# Minibinder edits against a pyrimidine/purine nucleoside phosphorylase

An aspartate in a loop of the target stood out at this site, with side chains from the first and third helices of the binder gathered around it. Beside it lay a stretch of β-sheet bearing both aromatic and charged residues. The target was the pyrimidine/purine nucleoside phosphorylase from Nitrosomonadales, and the binder was an 82-residue helical miniprotein.

Target sequence: MSQFDNVSVVKKANVFFDGKCVSHSVLFPDGTRKTVGVIMPGSQLTFNIDAPELMEITSGTCQVKIAGDTAAKTYTAGMQFNVAANSSFEIHAQDAVNYVCSFG

Starting binder sequence: SAQQHYQRVKNMVERMARMGDFTEAQAEMVKRMVEQFAREHLFRLAEEMGEDSPEAQRMMARLEQQMRQMVEQMAQVFKALQ

In silico complex, binder last:
Amino acid sequence: MSQFDNVSVVKKANVFFDGKCVSHSVLFPDGTRKTVGVIMPGSQLTFNIDAPELMEITSGTCQVKIAGDTAAKTYTAGMQFNVAANSSFEIHAQDAVNYVCSFG
Amino acid sequence: SAQQHYQRVKNMVERMARMGDFTEAQAEMVKRMVEQFAREHLFRLAEEMGEDSPEAQRMMARLEQQMRQMVEQMAQVFKALQ
């Protein structure tokens, strides 16, 4: 079981896509932020990116197509993908997908 | 291009929302403000001067920075109203 130690969790959730994506911001001692979230089963969502992001999948199964790629790829727990600045990705959640997003 | 400058600022608003700086509703409001500024300034500049000259490119980059500053200011306003 992996976990974050010595962090603050923002009590108010971030809610997007009519409730299909819900996350909490996590504040680290060095001043950086990550989000820990869930994408609901069956969701098809597009994320637009201005600065680099790392998506780590911690549970569930999804297909992800990063802008410029020819095909979507399947991600499951323990896999991760980077999205470059000024890009986007599309994600299809087969079931409840849990993730950690790191910014920058 | 003017469209690329505008799109980058919209992407910034969406990123800030995912980081918790805006609710989804606030992000939509800020994106509409950015769109209005872009119509009044950025796209008019591109229409009047074209996009190819170094001066036009420099002015479009400056307008992008103004929009980014506006987005940051809105985040501070919403934080202060909590």

All structures and binding outcomes here came from computation rather than experiment. Each trial was built on, and compared with, the parent sequence, meaning the best design up to that point. Edits always refer to the binder.

## 1. Phe22→Leu

Phe22, in the loop after helix 1, had no stable contact with the target. The Phe22→Leu binder was predicted to bind about as strongly as the parent sequence, and the edit was not kept. Leucine made no stable contact either, and binder Ala17 lost touch with target Phe16. Either hydrophobic side chain apparently sufficed in this loop.

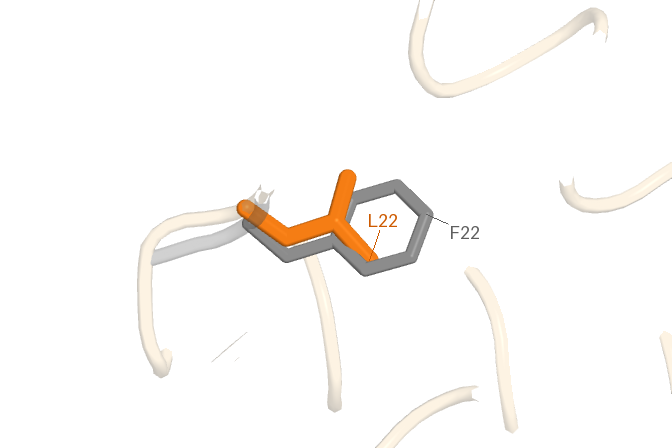
Phe22→Leu, with no target residue close enough to draw; close-ups show the old side chain in gray, the new one in orange and target residues in blue. The close-ups each come from a single predicted structure, whose polar contacts are dashed; the text follows the consensus of the predictions, so the two can differ.

## 2. Arg15→Gln

Arg15, on helix 1, lay against target Asp50 and Phe103 and formed a salt bridge with Asp50. With Arg15→Gln included, the binder was expected to fall far short of the parent sequence, and it was dropped. No reliable binding pose emerged. Glutamine is shorter and uncharged, so the loss of the salt bridge probably mattered in this sequence background.

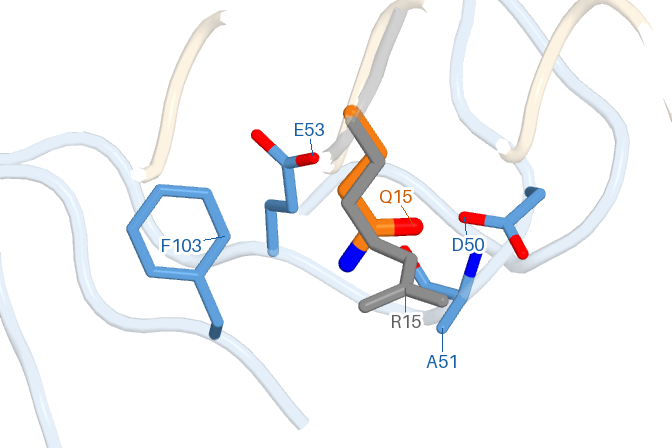
Arg15→Gln, overlaid on the parent pose, with target Asp50, Ala51, Glu53 and Phe103.

## 3. Asn11→His + Glu14→Gly + Arg15→Ile

On helix 1, Asn11 rested against target Asn48, Ile49 and Asp50, Glu14 hydrogen-bonded to Asn48, and Arg15 paired with Asp50. The binder with these edits was predicted to bind far less avidly than the parent sequence and was discarded. Its position on the target was uncertain. Glycine can destabilize a helix, and isoleucine cannot form a salt bridge, but the separate effects could not be resolved.

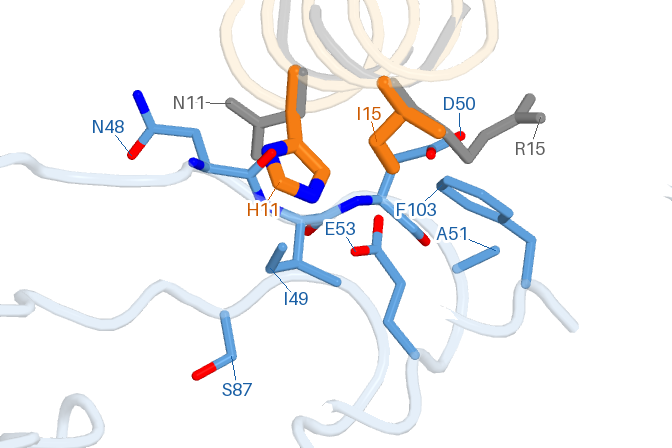
Arg15→Ile and Asn11→His, overlaid on the parent pose, near target Asn48, Ile49, Asp50 and Phe103.

## 4. Glu14→Asn + Asp21→Gln + Glu24→Ile

Glu14 bonded to target Asn48, and Asp21 in the binder loop formed a salt bridge with target Arg33. Glu24, on helix 2, touched target Phe16 and hydrogen-bonded to the Phe17 backbone. The computed call was far worse than the parent sequence, which was retained. The variant could not be placed with confidence. Disturbing polar links across the breadth of the site may have been too much at once.

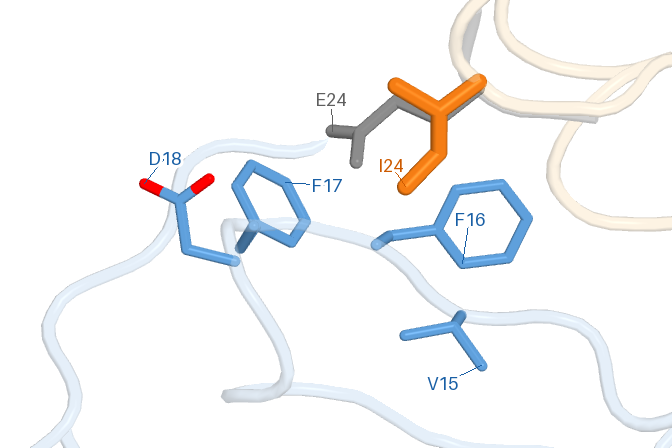
Glu24→Ile, overlaid on the parent pose, beside target Val15, Phe16, Phe17 and Asp18.

## 5. Arg15→Asn + Arg18→Thr + Gly20→Thr

Arg15 paired with target Asp50. Arg18, one helical turn along, lay against target Phe47 and Phe103, hydrogen-bonded to the Asn48 backbone and formed a salt bridge with Glu53. Binder Gly20, in the loop, only grazed target Asn14 and Ser25. This variant was predicted to bind much more weakly than the parent sequence and was set aside. No convincing complex was obtained. Short, neutral replacements probably lacked the reach of the arginines, although threonine may also have strained the loop.

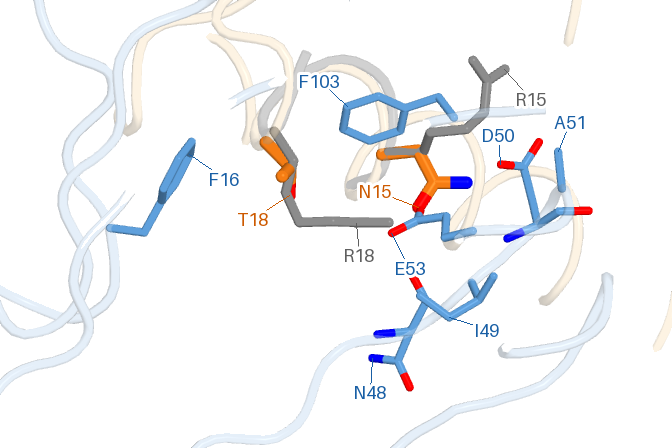
Arg18→Thr and Arg15→Asn, overlaid on the parent pose, near target Asn48, Asp50, Glu53 and Phe103.

## 6. Asn11→Glu + Arg18→Gln + Glu24→His

Asn11 sat against target residues 48 to 50, Arg18 paired with target Glu53, and Glu24 bonded to the backbone of target Phe17. A binder carrying all three edits was expected to underperform the parent sequence by a wide margin, so none was kept. The pose was again unresolved. Adding an acid near Asp50 and removing the partner of Glu53 were both plausible causes, though neither was isolated.

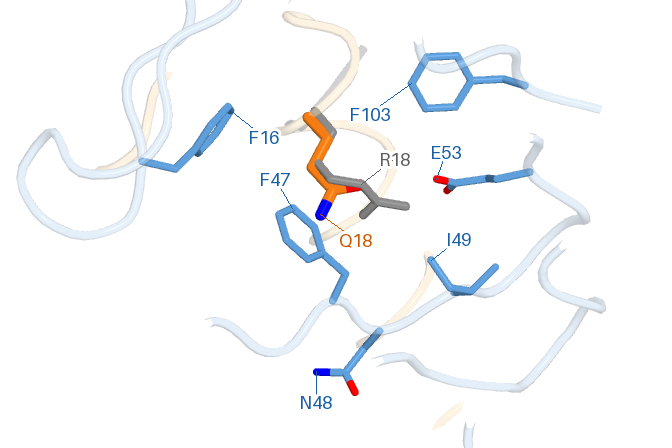
Arg18→Gln, overlaid on the parent pose, near target Phe47, Asn48, Glu53 and Phe103.

## 7. Met12→Lys

Met12, on helix 1, rested against target Asp50. The binder with Met12→Lys was predicted to bind more avidly than the parent sequence and took its place. Lys12 kept the contact, while binder Arg15 switched its salt bridge from target Asp50 to Glu53 and came to touch Ala51. A polar side chain probably suited the neighboring carboxylate better than methionine did, although lysine formed no salt bridge of its own.

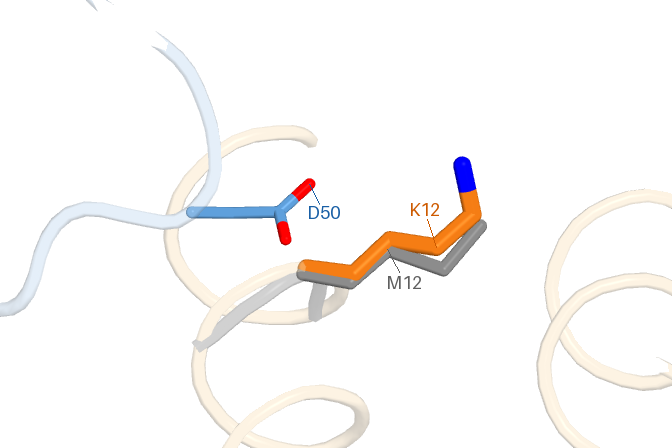
Met12→Lys beside target Asp50.

## 8. Ala17→Met

Ala17, late in helix 1, offered only a methyl group to target Phe16. The predicted call for Ala17→Met was far better than the parent sequence, and the edit was carried forward. Met17 met the same ring, and binder Asn11 gained a hydrogen bond to the backbone of target Ile49. The long, flexible side chain likely covered more of the aromatic surface, a setting that suits the polarizable sulfur of methionine.

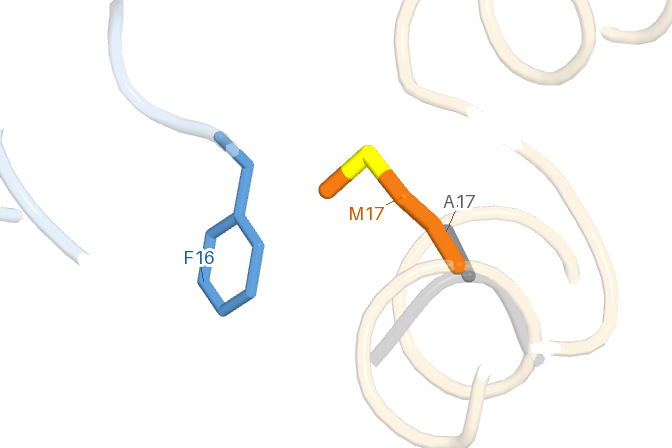
Ala17→Met beside target Phe16.

## 9. Lys12→His

Lys12 lay alongside target Asp50. The Lys12→His binder was modelled as binding about as strongly as the parent sequence, so lysine stayed. His12 kept the contact and added a hydrogen bond to Asp50, while binder Arg15 lost one it had been making to the backbone of target Ala51. The changes may have offset each other, and a polar donor seemed adequate here without a full positive charge.

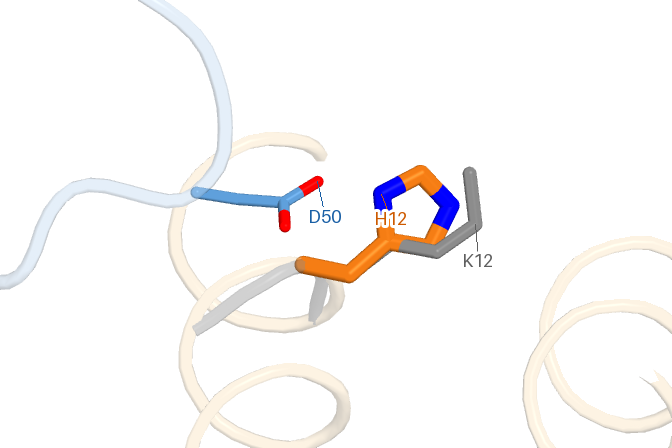
Lys12→His beside target Asp50.

## 10. Arg8→His + Asn11→Trp + Met17→Thr

Along helix 1, Arg8 touched target Asn86, Asn11 fitted against target residues 48 to 50 and bonded to the Ile49 backbone, and Met17 lay on target Phe16. With these edits included, the binder was expected to trail the parent sequence badly, and it was not pursued. The pose shifted, and none of the new residues held a stable contact. Binder Arg15 also lost its bonds to target Ala51 and Glu53. Tryptophan may have been too bulky and threonine too short, but neither was tested alone.

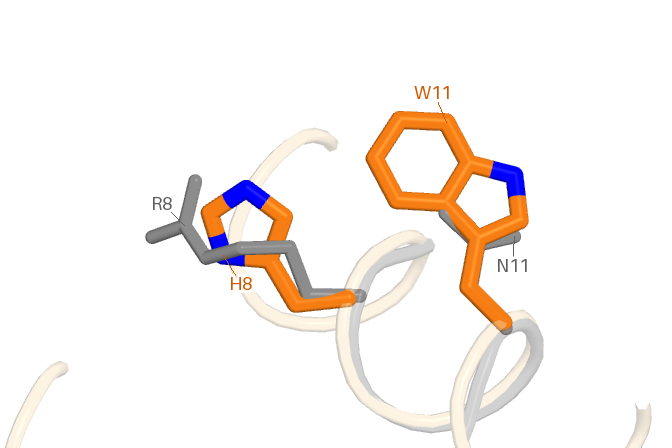
Asn11→Trp and Arg8→His, with the old binder overlaid on the new pose and no target residue close enough to draw.

## 11. Arg8→Gln + Glu14→Thr + Glu24→Asp

Arg8 contacted target Asn86, Glu14 bonded to target Asn48, and Glu24 reached target Phe16 and the Phe17 backbone. The binder with these edits was predicted to bind far less avidly than the parent sequence and was abandoned. It had no dependable pose. Every edit shortened a side chain, which may have left the target partners out of reach.

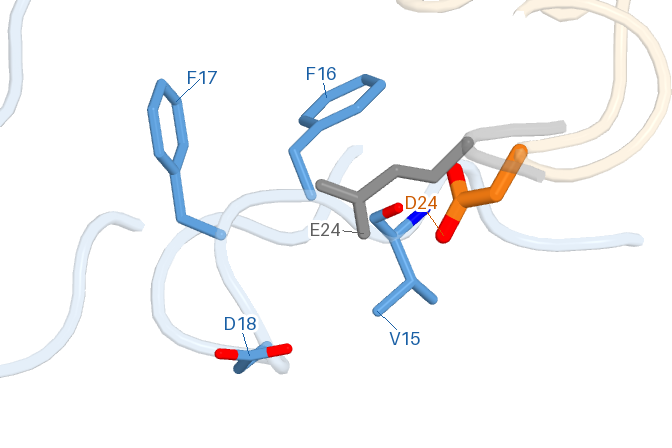
Glu24→Asp beside target Val15, Phe16, Phe17 and Asp18.

## 12. Arg15→Leu

Arg15 now lay against target Asp50 and Phe103, bonded to the Ala51 backbone and paired with Glu53. The computed call for Arg15→Leu was far worse than the parent sequence, which remained in place. Leucine still touched Asp50 and Phe103 but made neither polar bond. Binder Lys12 lost contact with target Asp50, and binder Arg18 lost its bond to the target Asn48 backbone. New contacts from binder Glu14 to target Asn48, and from binder Glu24 to the target Asp18 backbone, did not compensate. Position 15 appeared to need a polar tip as well as packing.

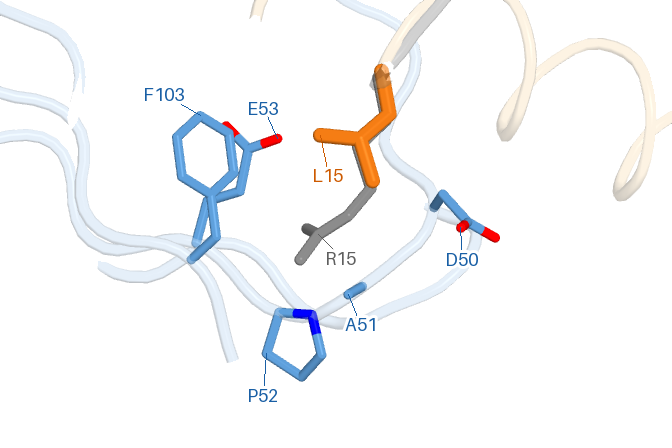
Arg15→Leu among target Asp50, Ala51, Pro52, Glu53 and Phe103.

## 13. Arg15→Gln + Glu24→Gln + Leu81→Gln

Arg15 bonded to target Ala51 and Glu53, and Glu24 met target Phe16 and the Phe17 backbone. Leu81, near the end of helix 3, had no stable target contact. This variant was predicted to bind more strongly than the parent sequence, and all three edits were carried forward.

Gln15 hydrogen-bonded to Glu53 and to the backbones of Asp50 and Ala51 while still touching Phe103. Gln24 kept the contacts of the glutamate and added hydrogen bonds to the side chain and backbone of target Asp18. Gln81 made no stable contact, and binder Arg18 lost its bond to the target Asn48 backbone.

An amide at position 24 plausibly suited Asp18 better than a like-charged acid, but no edit could be credited individually. Arg15→Gln had fared very poorly alone in trial 2, so its effect seemed to depend on context, perhaps on Lys12, Met17 or Gln24.

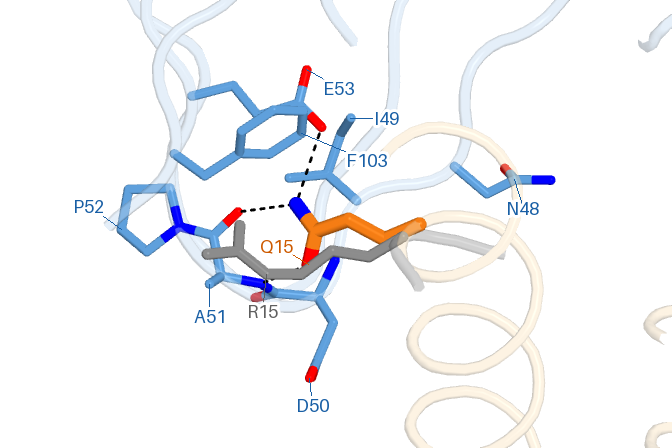
Arg15→Gln among target Asp50, Ala51, Glu53 and Phe103.

## 14. Asn11→Lys

Asn11 rested against target residues 48 to 50 and hydrogen-bonded to the Ile49 backbone. With Asn11→Lys included, the binder was expected to track the parent sequence closely, and asparagine was retained. Lysine kept the packing but exchanged the backbone bond for one to target Asn86, while binder Glu14 settled against target Asn48. The exchange appeared roughly even.

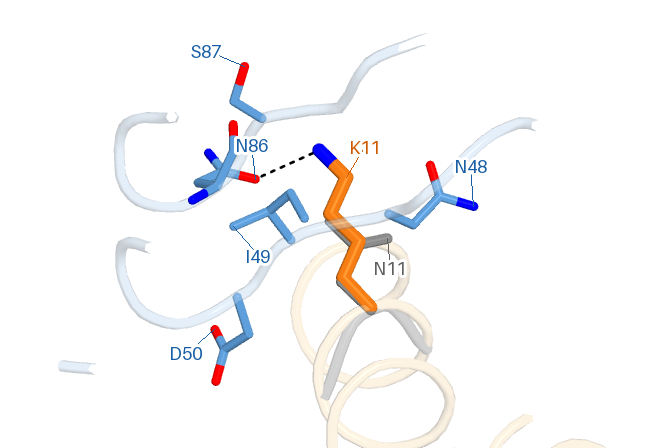
Asn11→Lys near target Asn48, Ile49, Asp50 and Asn86.

## 15. Arg8→Ala + Arg18→Lys + Gly20→Phe

Arg8 touched target Asn86, Arg18 now lay against target Phe16 and Phe47 while pairing with Glu53, and Gly20 skimmed target Asn14 and Ser25. The binder with these edits was predicted to bind far less avidly than the parent sequence and was not kept. No trustworthy pose was found. Lysine preserves the charge of arginine but lacks its flat guanidinium group, and phenylalanine may have crowded the loop. Either change, or the loss of Arg8, could have been responsible.

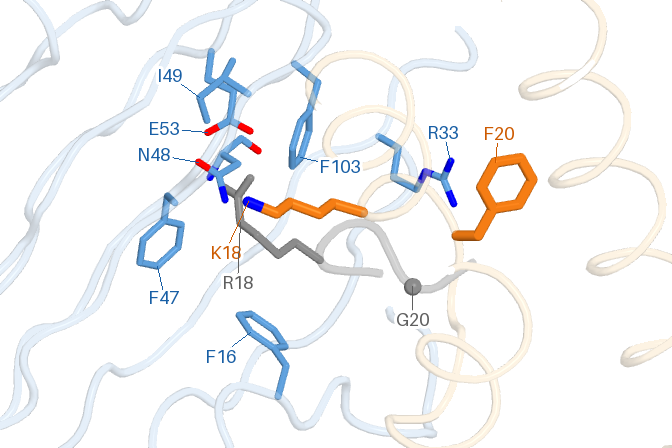
Arg18→Lys and Gly20→Phe, overlaid on the parent pose, near target Phe16, Arg33, Phe47 and Glu53.

## 16. Arg68→Glu

Arg68 reached from helix 3 to form a salt bridge with target Asp50. The predicted call for Arg68→Glu was worse than the parent sequence, so arginine stayed. Glu68 had no stable contact with the target. The charge reversal removed the salt bridge and probably introduced repulsion from Asp50.

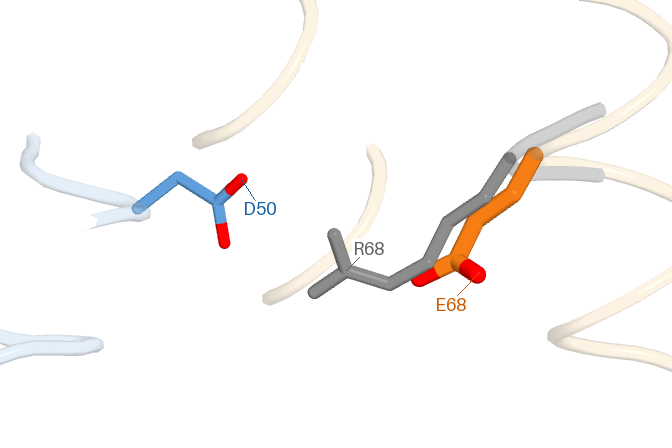
Arg68→Glu near target Asp50.

## 17. Arg8→Glu

Arg8, early in helix 1, lay against target Asn86. The Arg8→Glu binder was modelled as binding more weakly than the parent sequence and was dropped. Glutamate kept that contact, but the distant binder residue Gln24 lost its hydrogen bonds to target Asp18. The local contacts did not explain the result, although added negative charge may have been unfavorable against this acidic site.

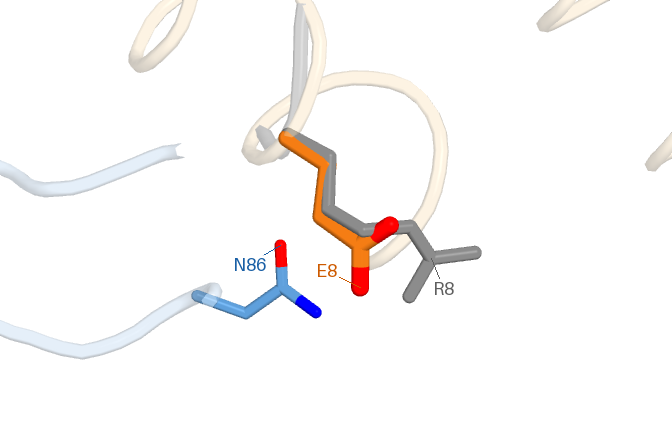
Arg8→Glu beside target Asn86.

## 18. Met17→Ile

Met17 lay against the ring of target Phe16. With Met17→Ile included, the binder was expected to underperform the parent sequence, and methionine was retained. Isoleucine still touched Phe16, but binder Asn11 lost contact with target Ile49, and binder Gln24 lost its bonds to target Asp18. The shorter, β-branched side chain probably fitted the ring less well and slightly altered how the binder sat.

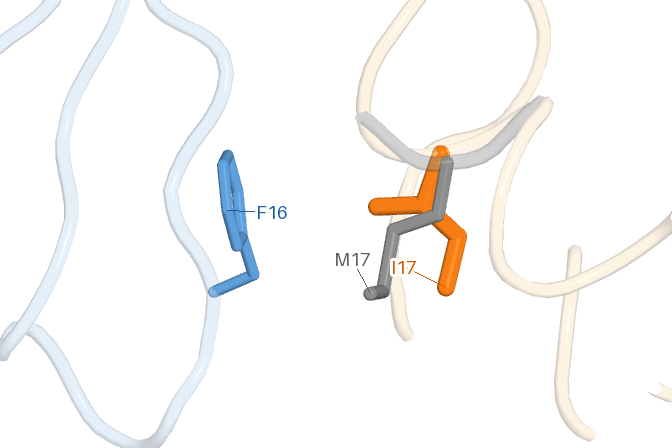
Met17→Ile beside target Phe16.

## Final design and preferences of the site

The best design came from trial 13 and differed from the start by Met12→Lys + Arg15→Gln + Ala17→Met + Glu24→Gln + Leu81→Gln. Its interface was modelled with confidence, and it was predicted to bind far more strongly than the starting binder.

Final binder sequence: SAQQHYQRVKNKVEQMMRMGDFTQAQAEMVKRMVEQFAREHLFRLAEEMGEDSPEAQRMMARLEQQMRQMVEQMAQVFKAQQ

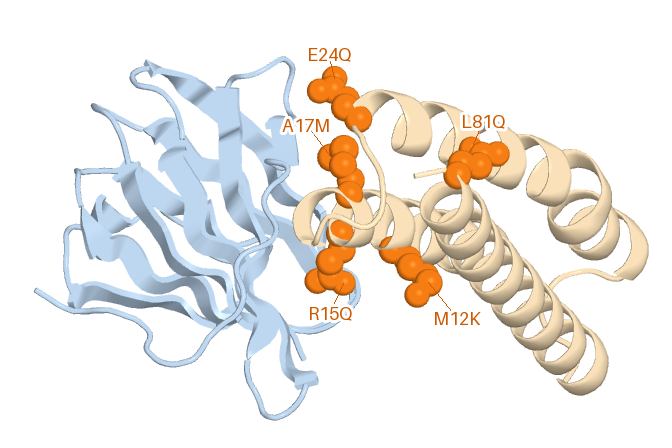
The whole final complex, with the target in pale blue, the binder in pale orange and the side chains that differ from the start as orange spheres.

The predictions favored a long, flexible hydrophobic side chain at binder position 17, against target Phe16, where methionine outperformed both alanine and isoleucine. Around target Asp50 and Glu53, they favored polar or basic partners: lysine or histidine at 12, asparagine or lysine at 11, and arginine at 68. Position 15 did best with a long, polar-tipped residue, either arginine or, in the later background, glutamine. That glutamine arrived together with Gln24, which bonded to target Phe17 and Asp18.

The modelled interface also included binder Arg18 against target Phe16, Phe47 and Glu53, binder Glu14 against target Asn48, and binder Asp21 against target Arg33. These were changed only in combinations, all predicted to be far weaker, so their individual importance remained uncertain. Binder Met19, never edited, touched target Arg33 and Phe103 and bonded through its backbone to Ser25 and Arg33.

The predictions disfavored glutamate at binder positions 8 and 68, a purely hydrophobic residue at 15, a short or β-branched one at 17, and shortening several polar interface side chains at once.